Target, curli assembly protein CsgC from Oceanospirillales: MLLMTVLASSAIADELVVKPASTFEQLIVSVAYQGRKIHKARIIVRSENGLTIAEGETTRDGIARLNINSGHTLNISVKTPDGQEDEQVYMHLYQ

Starting nanobody, with each chain numbered sequentially from its first residue: QVQLVESGGGSVQAGGSLRLSCAASGSTSSIIVMGWFRQAPGKEREGVAALFVSDGDTYYANSVKGRFTVSLDNAKNTVYLQMNSLKPEDTALYYCAALTWYRDNSGSYNWFDYWGQGTQVTVSA

The predicted pose of the binder on its target:
């Protein structure tokens, strides 16, 4: 079996789902792994030139809320307590 | 899937008040944020107010702070926008919107996942 139970590891790149969204100056990052909301996932937000401009953790409902006061192209890095990681580019449209 | 229905729009003189309602139905337990947006003729849609369902925390556009209040009745899955001290520049089509968990729109943008059809507010001088 490929790994059938090995496929328990992921049908998507590692089954970590990180979905950013914006409302006003809030960047909202939701994090799930294998369909479960992830508490205490670490979120680091960097500008295009690598400057850390915000950081936080997801709450028990799998959501982090970060205050970012201007429109930017962001690099969003996420690390879960069990070691899953994600990094993506996101355009934060302030409004 | 979530359905949103706004009500409470109408015409009012400057200085007056209106209360908008937005009833949510469907998969409402997935809602993270309820928001109010508006669009005046010839202008782009803009955010007015938002409320986080989990803790009731609220956000307002600077142009409405102190005049508008967003609130939630969890039992009715209904969000309200109380609009006081209305001005002619508040005239717009007002939309309710919801941001949900597990959105279908991969690629993640600033927009909320579900929208109502809008309710008109007209404020005369």
């Amino acid at each position: 079996m490929l790994l059938m139970t090995v496929l328990a590891s992921s049908a998507i790149a590692d089954e970590l789902v990180v979905k950013p969204a914006s409302t006003f100056e809030q960047l909202i990052v939701s994090v799930a792994y294998q369909g479960r909301k992830i508490h205490k996932a670490r979120i680091i937000v960097r500008s295009e030139n690598g400057l850390t401009i915000a950081e936080g953790e997801t709450t028990r409902d799998g959501i982090a809320r970060l205050n970012i006061n201007s429109g930017h192209t962001l690099n969003i890095s996420v690390k879960t307590p069990d070691g899953q990681e994600d990094e993506q580019v996101y355009m934060h449209l302030y409004q | 899937q979530v359905q949103l229905v706004e009500s409470g729009g109408g015409s009012v003189q400057a200085g007056g008040s209106l209360r908008l309602s937005c009833a949510a139905s469907g998969s409402t337990s997935s809602i993270i944020v309820m928001g109010w947006f508006r669009q005046a003729p010839g202008k782009e849609r803009e955010g007015v107010a938002a409320l986080f369902v989990s803790d009731g925390d609220t956000y307002y556009a600077n142009s409405v702070k102190g005049r508008f209040t967003v609130s939630l009745d969890n039992a009715k899955n209904t969000v309200y926008l109380q609009m006081n001290s209305l001005k002619p520049e508040d005239t717009a089509l007002y939309y309710c919107a919801a941001l949900t968990w597990y959105r279908d729109n991969s690629g993640s943008y600033n927009w909320f996942d579900y929208w109502g059809q809008g309710t008109q507010v007209t404020v005369s001088a």

Every structure and every outcome below was computed. None of these nanobodies was made or tested, so the effects on binding are predictions.

## Design 1: Trp101→Glu + Tyr109→Val

The first design combined Trp101→Glu and Tyr109→Val, both in CDR3, and was predicted to bind worse than the starting nanobody, which stayed the template. In the template, Trp101 lay against the target's Ser30, Val31, Lys37, Gly62 and Ile63, while Tyr109 made only a marginal contact with the target's Ala21. With both mutations, the model no longer placed the nanobody reliably on the target. Glutamate is smaller than tryptophan and charged, so it probably could not replace the broad contact of the ring in this template. Tyr109 changed at the same time, and its share of the loss cannot be separated.

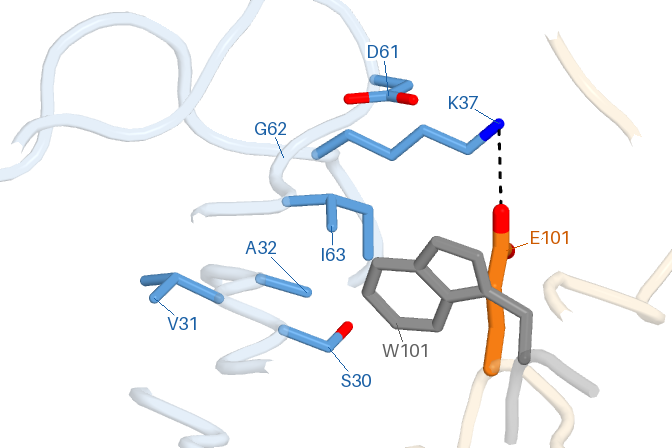
Trp101→Glu beside the target's Ser30, Val31, Ala32, Lys37, Asp61, Gly62 and Ile63, with the old side chain in gray, the new one in orange and the target's residues in blue. Here and below, any dashes link polar atoms that lie close in one sampled model; only those that persist from model to model count as bonds in the text.

## Design 2: Phe52→Trp + Tyr102→Phe

Phe52→Trp in CDR2 and Tyr102→Phe in CDR3 were made together, and this design came out behind the template in the prediction. The template was kept. Phe52 had rested against the target's Ile28 and Arg65, and Tyr102 had just touched the target's Lys19. No dependable pose was found for the double mutant, so its new contacts are unknown. Tryptophan is larger than phenylalanine and may not have fitted the space beside Ile28. Tyr102→Phe removed a polar hydroxyl as well, and the prediction does not show which mutation mattered more.

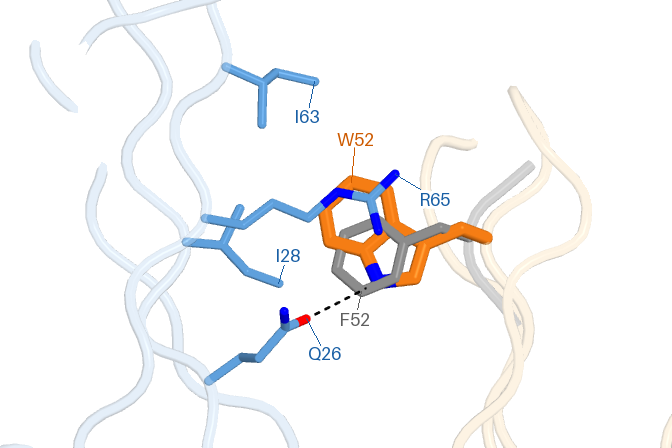
Phe52→Trp near the target's Gln26, Ile28, Ile63 and Arg65.

## Design 3: Trp101→Leu

The single mutation Trp101→Leu in CDR3 was predicted to weaken binding, and the template did not change. The tryptophan it replaced spanned the target's Ser30, Val31, Lys37, Gly62 and Ile63. Leucine is also nonpolar, but it is smaller and has no aromatic ring. The model lost confidence in how the nanobody sat, which leaves no leucine contacts to compare. The likeliest reason is that leucine covered too little of this surface to stand in for the ring.

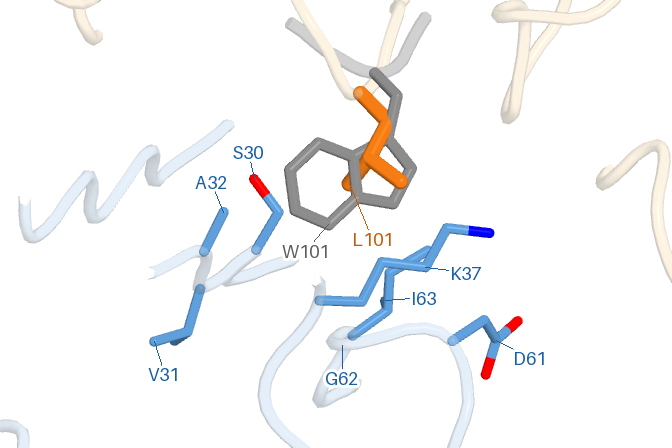
Trp101→Leu with the target's Ser30, Val31, Ala32, Lys37, Asp61, Gly62 and Ile63.

## Design 4: Phe52→Ala + Tyr59→Arg

With Phe52→Ala and Tyr59→Arg, both in CDR2, the design was predicted to bind far worse, so the template stood. Phe52 had contacted the target's Ile28 and Arg65. Tyr59 had lain against the target's Phe24 and Gln26 and formed a hydrogen bond with Gln26. Neither new side chain could be placed with confidence. Alanine removed most of the bulk at position 52, and arginine brought a positive charge to a region that already held the target's Arg65. Either change could have contributed to the large predicted loss, and this design does not separate them.

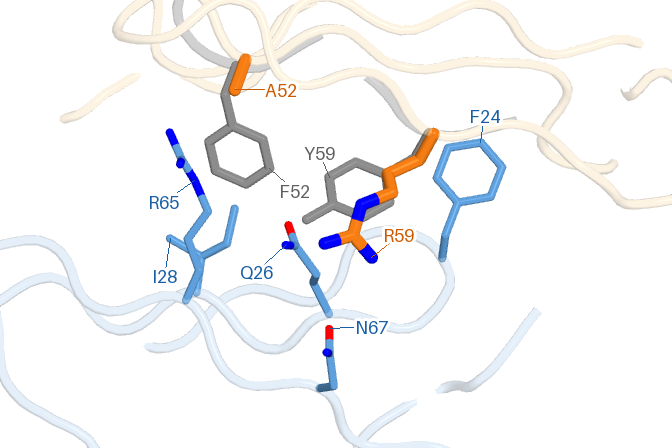
Tyr59→Arg and Phe52→Ala near the target's Phe24, Gln26, Ile28, Arg65 and Asn67.

## Design 5: Thr100→Val

Thr100→Val, a single mutation in CDR3, was predicted to strengthen binding, and this design became the template. Thr100 had made no lasting contact with the target. In the new model, the backbone of Val100 formed a hydrogen bond with the target's Lys19. Elsewhere, the nanobody's Tyr59 also reached the target's Glu25, and its Tyr109 came to rest against the target's Tyr90. Valine is close to threonine in size but lacks the hydroxyl, so the gain may reflect a better-settled loop more than any direct contact by the new side chain.

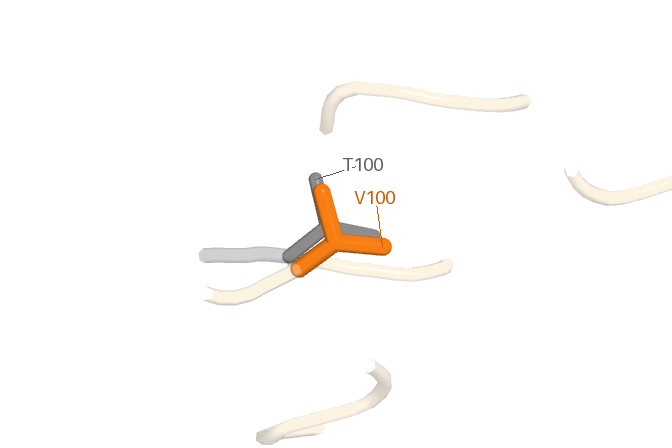
Thr100→Val in CDR3, where no target residue is close enough to be drawn.

## Design 6: Tyr59→Met

Tyr59→Met in CDR2 scored level with the new template, which was not replaced. Tyr59 now touched the target's Phe24, Glu25 and Gln26 and formed a hydrogen bond with the target's Arg65. Methionine kept the contacts with Phe24 and Gln26 but lost the one with Glu25 and the hydrogen bond. Its long, flexible, nonpolar side chain probably preserved enough of the contact with Phe24 to offset what was lost.

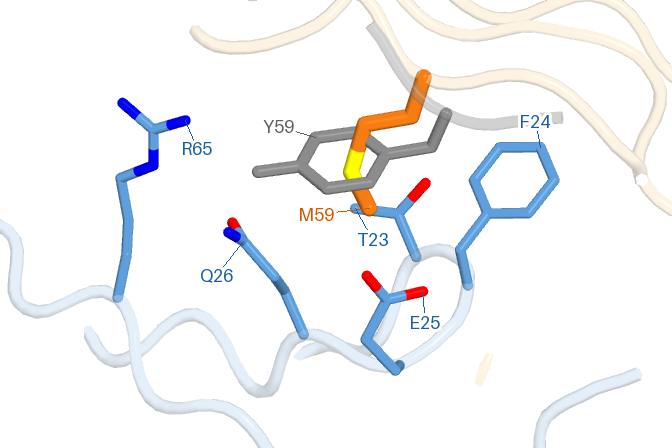
Tyr59→Met beside the target's Thr23, Phe24, Glu25, Gln26 and Arg65.

## Design 7: Tyr59→Asn + Phe112→Thr

This design paired Tyr59→Asn in CDR2 with Phe112→Thr in CDR3 and was predicted to bind far worse than the template, which was retained. Tyr59 had contacted the target's Phe24, Glu25 and Gln26 and bonded to Arg65, while Phe112 had rested on the target's Thr23. The altered nanobody had no trustworthy placement. Both mutations exchanged a large aromatic side chain for a small polar one, and the shared loss of nonpolar surface is a plausible cause. How much belonged to each position remains open.

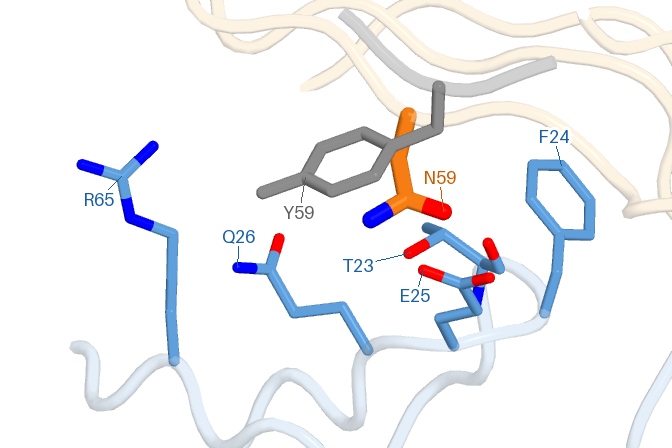
Tyr59→Asn near the target's Thr23, Phe24, Glu25, Gln26 and Arg65.

## Design 8: Phe52→Gln

Phe52→Gln, made alone in CDR2, fell far below the template in the prediction and was not carried forward. Phe52 lay against the target's Thr23, Ile28 and Arg65. Once glutamine took its place, the model could not settle on a pose. Glutamine has reasonable length, but its end is polar, which probably suited the nonpolar neighbor Ile28 poorly. Because this was the only mutation, the large predicted loss belongs to position 52.

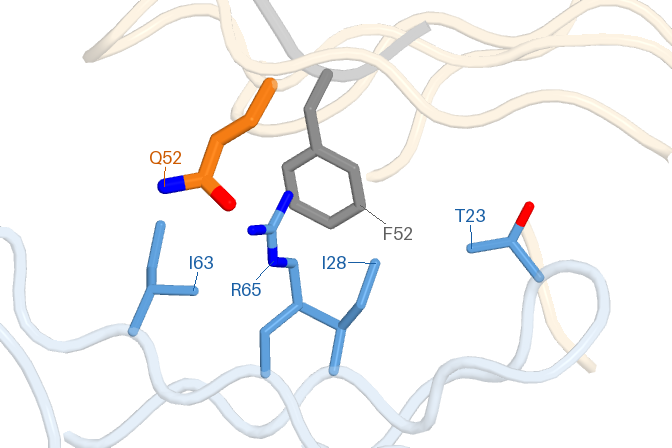
Phe52→Gln with the target's Thr23, Ile28, Ile63 and Arg65.

## Design 9: Asp57→Asn

Asp57→Asn in CDR2 was predicted to bind worse, and the template remained in place. Asp57 had formed a salt bridge with the target's Arg65. Asparagine is almost the same size but carries no charge, and it made only slight contact with that arginine. Two contacts also disappeared elsewhere: the nanobody's Tyr59 with the target's Glu25, and its Tyr109 with the target's Tyr90. Loss of the charge pairing is the simplest explanation for the weaker prediction.

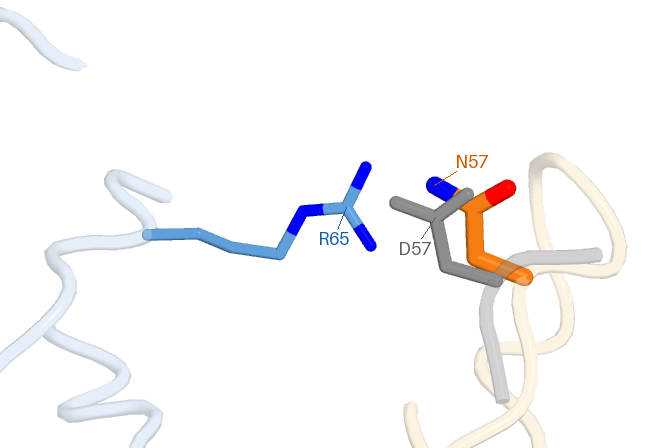
Asp57→Asn facing the target's Arg65.

## Design 10: Ala50→Trp + Phe52→Gln

Ala50→Trp and Phe52→Gln, both in CDR2, gave a design that came out far behind in the prediction, leaving the template as it was. Ala50 had touched the target's Phe24, and Phe52 had contacted the target's Thr23, Ile28 and Arg65. No reliable arrangement emerged for the pair. Phe52→Gln alone had already been predicted to cause a large loss, so glutamine probably accounts for much of this one. Tryptophan at position 50 evidently did not rescue it, but its own effect was not isolated.

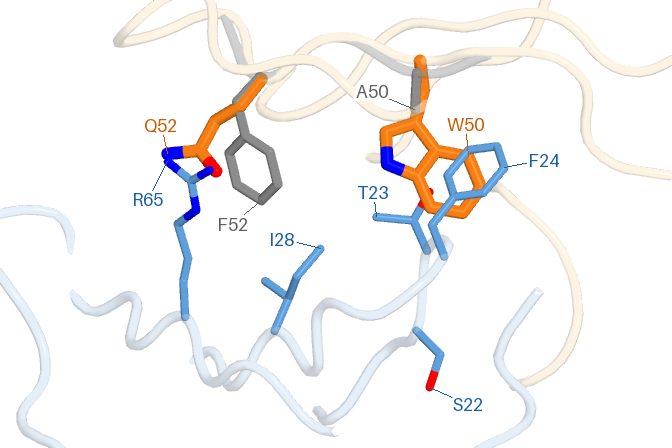
Phe52→Gln and Ala50→Trp, with the variant laid onto the earlier design's pose, near the target's Ser22, Thr23, Phe24, Ile28 and Arg65.

## Design 11: Val33→Ile + Asn110→Tyr

The combination of Val33→Ile in CDR1 and Asn110→Tyr in CDR3 scored below the template, which was kept. Val33 had only grazed the target's Ile28, and the larger isoleucine made firmer contact there. Asn110 had formed a hydrogen bond with the target's Tyr90 and touched Leu93. Tyrosine lay against Tyr90, Met91 and Leu93, but without that hydrogen bond. The nanobody's Tyr59 also lost its hydrogen bond with the target's Arg65. These lost polar contacts may have outweighed the added nonpolar contact, though the two mutations cannot be judged separately.

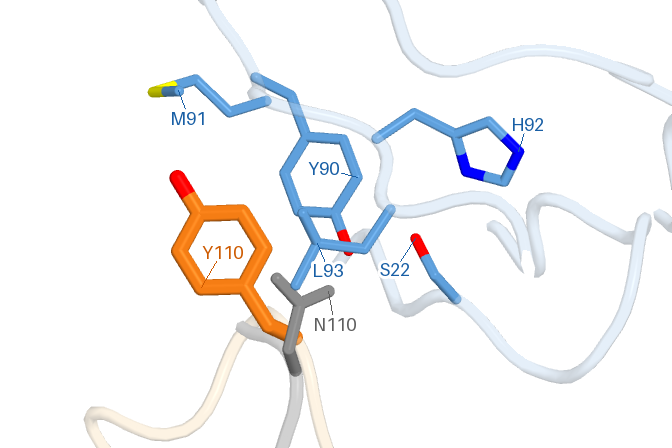
Asn110→Tyr beside the target's Ser22, Tyr90, Met91, His92 and Leu93.

## Design 12: Ser54→Asn

Ser54→Asn in CDR2 was predicted to weaken binding, and the template was unchanged. Ser54 had come only marginally near the target's Arg65. Asparagine, which is longer, formed hydrogen bonds with both Asp61 and Arg65 of the target. The nanobody's Tyr59 gained a hydrogen bond with the target's Gln26 but gave up its contact with Glu25. On balance the modelled contacts look richer, so they do not explain the poorer prediction.

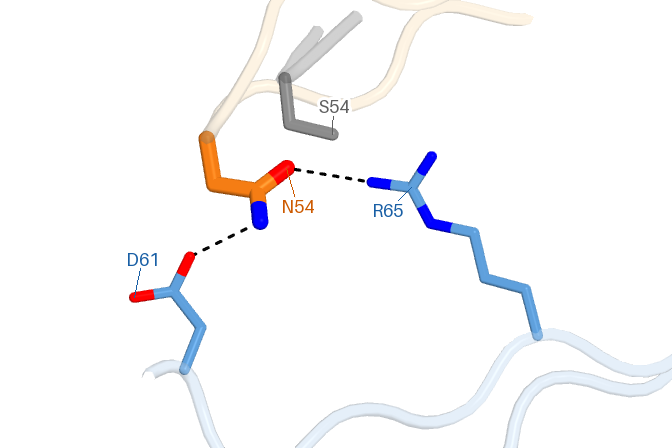
Ser54→Asn near the target's Asp61 and Arg65.

## Design 13: Trp101→Phe

Trp101→Phe in CDR3 was predicted to bind about as well as the template, which was not replaced. Trp101 lay across the target's Ser30, Val31, Ala32, Lys37, Gly62 and Ile63, and phenylalanine touched all six as well. The nanobody's Tyr59 exchanged its hydrogen bond with the target's Arg65 for one with Gln26. Phenylalanine is smaller than tryptophan but still aromatic and nonpolar, which probably explains why it could serve in the same place.

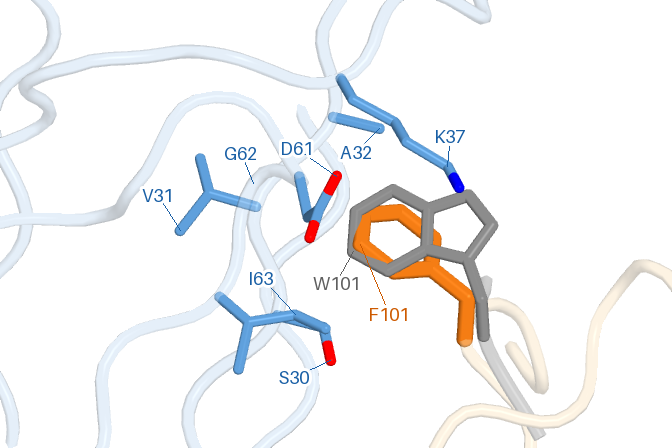
Trp101→Phe with the target's Ser30, Val31, Ala32, Lys37, Asp61, Gly62 and Ile63.

## Design 14: Phe52→Ile

The CDR2 mutation Phe52→Ile was predicted to bind worse than the template, which stayed in use. Phe52 had contacted the target's Thr23, Ile28 and Arg65, whereas isoleucine kept only Arg65. The whole pose shifted. The nanobody's Ala50 moved from the target's Phe24 to Thr23, and Tyr59 lost Glu25. Ser54 gained a hydrogen bond with the target's Asp61, but the nanobody's Asp55 now sat near that same residue, which has a like charge. Isoleucine is smaller than phenylalanine, and the reduced contact it made is a likely reason for the loss.

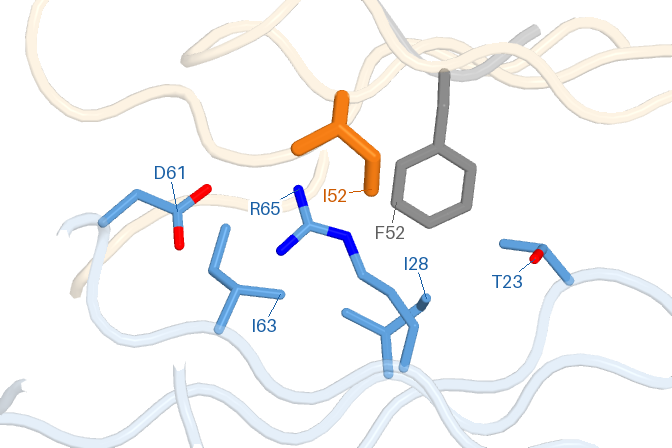
Phe52→Ile near the target's Thr23, Ile28, Asp61, Ile63 and Arg65.

## Design 15: Asp55→Glu + Tyr59→Leu

Asp55→Glu and Tyr59→Leu, both in CDR2, together came out behind the template in the prediction and were not carried forward. Asp55 had formed a salt bridge with the target's Arg65. Glutamate has the same charge but is longer, and it lost that bridge and sat near the target's negative Asp61. Leucine kept the contacts of Tyr59 with the target's Phe24 and Gln26 but not those with Glu25 and Arg65. Ser54 gained a hydrogen bond with Asp61, while the nanobody's Tyr109 left the target's Tyr90. The lost salt bridge may have been costly, but the leucine is not cleared of blame.

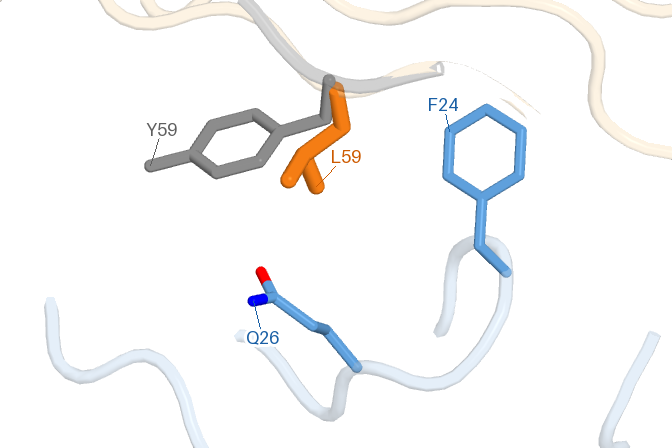
Tyr59→Leu beside the target's Phe24 and Gln26, with the old binder laid onto the new pose.

## Design 16: Trp111→Gly

Trp111→Gly in CDR3 was predicted to bind better than the template and took its place. Trp111 had made no steady contact with the target despite its size. Glycine, which has no side chain beyond a hydrogen, came marginally close to the target's Lys19, Pro20, Ala21 and Tyr90. Removing an idle, bulky ring may have let this part of CDR3 sit nearer the target. The new contacts were faint, so they explain the gain only in part.

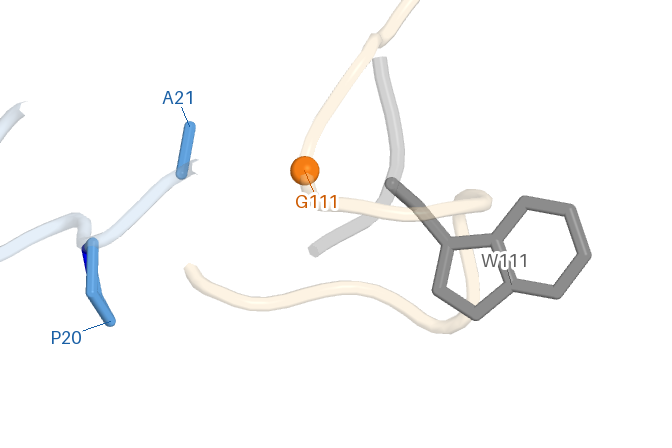
Trp111→Gly near the target's Pro20 and Ala21, with the old binder laid onto the new pose.

## Design 17: Phe52→Leu + Trp101→Glu

Phe52→Leu in CDR2 and Trp101→Glu in CDR3 were combined, and the pair was predicted to strengthen binding. This design became the template. Phe52 had touched the target's Thr23, Gln26, Ile28 and Arg65, while Leu52 touched Ile28, Ile63 and Arg65. Glu101 gave up most of the tryptophan's contacts but kept Ala32 and formed a salt bridge with the target's Lys37.

The pose shifted too. The nanobody's Phe37, a framework residue, met the target's Thr23, and Ser54 contacted and hydrogen-bonded to Asp61. In exchange, the nanobody's Ile32 left Ile63, Ala50 left Phe24 and Tyr59 left Glu25. The new charge pairing with Lys37 probably helped, but the gain belongs to the pair, since neither mutation was tried alone in this template.

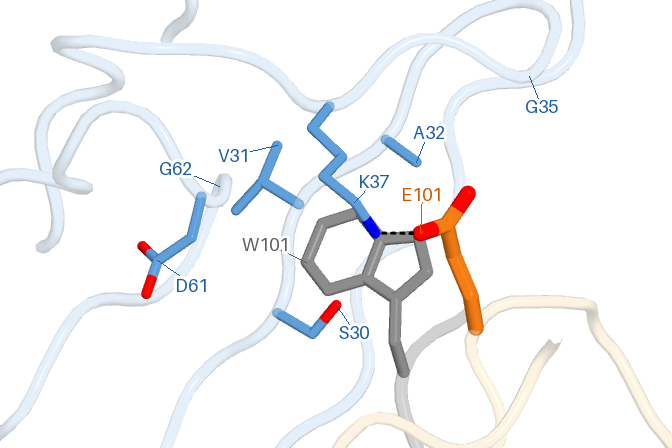
Trp101→Glu with the target's Ser30, Val31, Ala32, Gly35, Lys37, Asp61 and Gly62.

## Design 18: Val100→Gln

Val100→Gln in CDR3 was predicted to bind worse, so the template was retained. The backbone of residue 100 formed a hydrogen bond with the target's Lys19 before and after the mutation, so that contact does not explain the loss. Glutamine is longer and more polar than valine. As the nonpolar valine had also scored above threonine, polarity may be unwelcome here, although no side-chain contact confirms it.

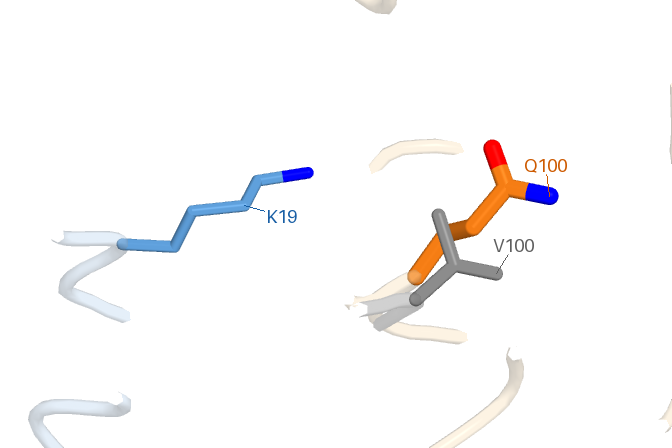
Val100→Gln near the target's Lys19.

## The best design

The best design was the one that combined Thr100→Val, Trp111→Gly, Phe52→Leu and Trp101→Glu. It was predicted to bind far better than the starting nanobody, with moderate confidence in the modelled interface.

Final nanobody: QVQLVESGGGSVQAGGSLRLSCAASGSTSSIIVMGWFRQAPGKEREGVAALLVSDGDTYYANSVKGRFTVSLDNAKNTVYLQMNSLKPEDTALYYCAALVEYRDNSGSYNGFDYWGQGTQVTVSA

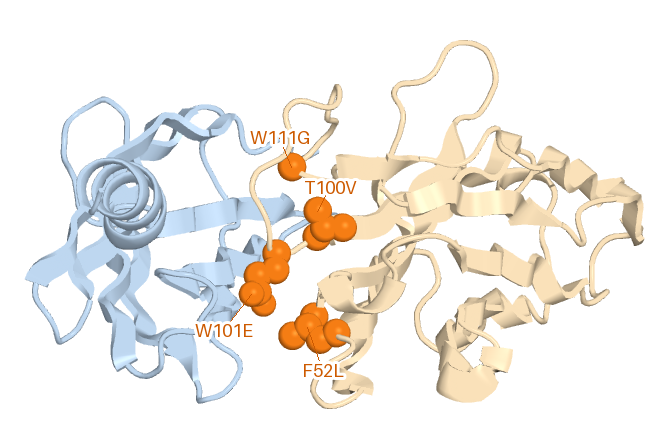
The whole final complex, with the target in pale blue, the binder in pale orange and the side chains that differ from the start as orange spheres.

## What this target wants from a binder

The predictions favor a CDR2 that combines nonpolar contact with negative charge. Position 52 needs a nonpolar side chain of fair size near the target's Ile28 and Arg65. Phenylalanine served well, and leucine did so alongside Glu101. Glutamine is best avoided, and isoleucine also fell short. Tryptophan and alanine failed only in company with other mutations, so the case against them is weaker.

Asp57 should keep its charge to pair with the target's Arg65. Asp55 made the same pairing, and lengthening it to glutamate is doubtful, though that was tried only together with Tyr59→Leu. Ser54 is better left alone, even though asparagine appeared to add hydrogen bonds. At position 59, tyrosine or methionine suits the surface around the target's Phe24 and Gln26. Arginine, asparagine and leucine all appeared in poorer designs, each with a second mutation.

In CDR3, position 101 depends on its surroundings. Tryptophan and phenylalanine were equivalent in an earlier template, and leucine was worse in the starting one. Glutamate, facing the target's Lys37, belonged to the best design with Leu52 but to a poorer one with Val109. Valine is favored at position 100 over both threonine and glutamine, and glycine over tryptophan at 111. Asn110 is worth keeping for its hydrogen bonds with the target's Ser22 and Tyr90, with the caution that its replacement by tyrosine was tried only alongside Val33→Ile.

The final model also showed Arg103 paired with the target's Glu15 and Asp113 with its Lys19. Neither was varied, so their importance is only suggested. Overall, the predictions favor matching the target's charged residues with opposite charges, keeping nonpolar bulk beside Ile28 and Phe24, and removing bulk that does no work. They also warn that an added contact does not guarantee a better predicted binder.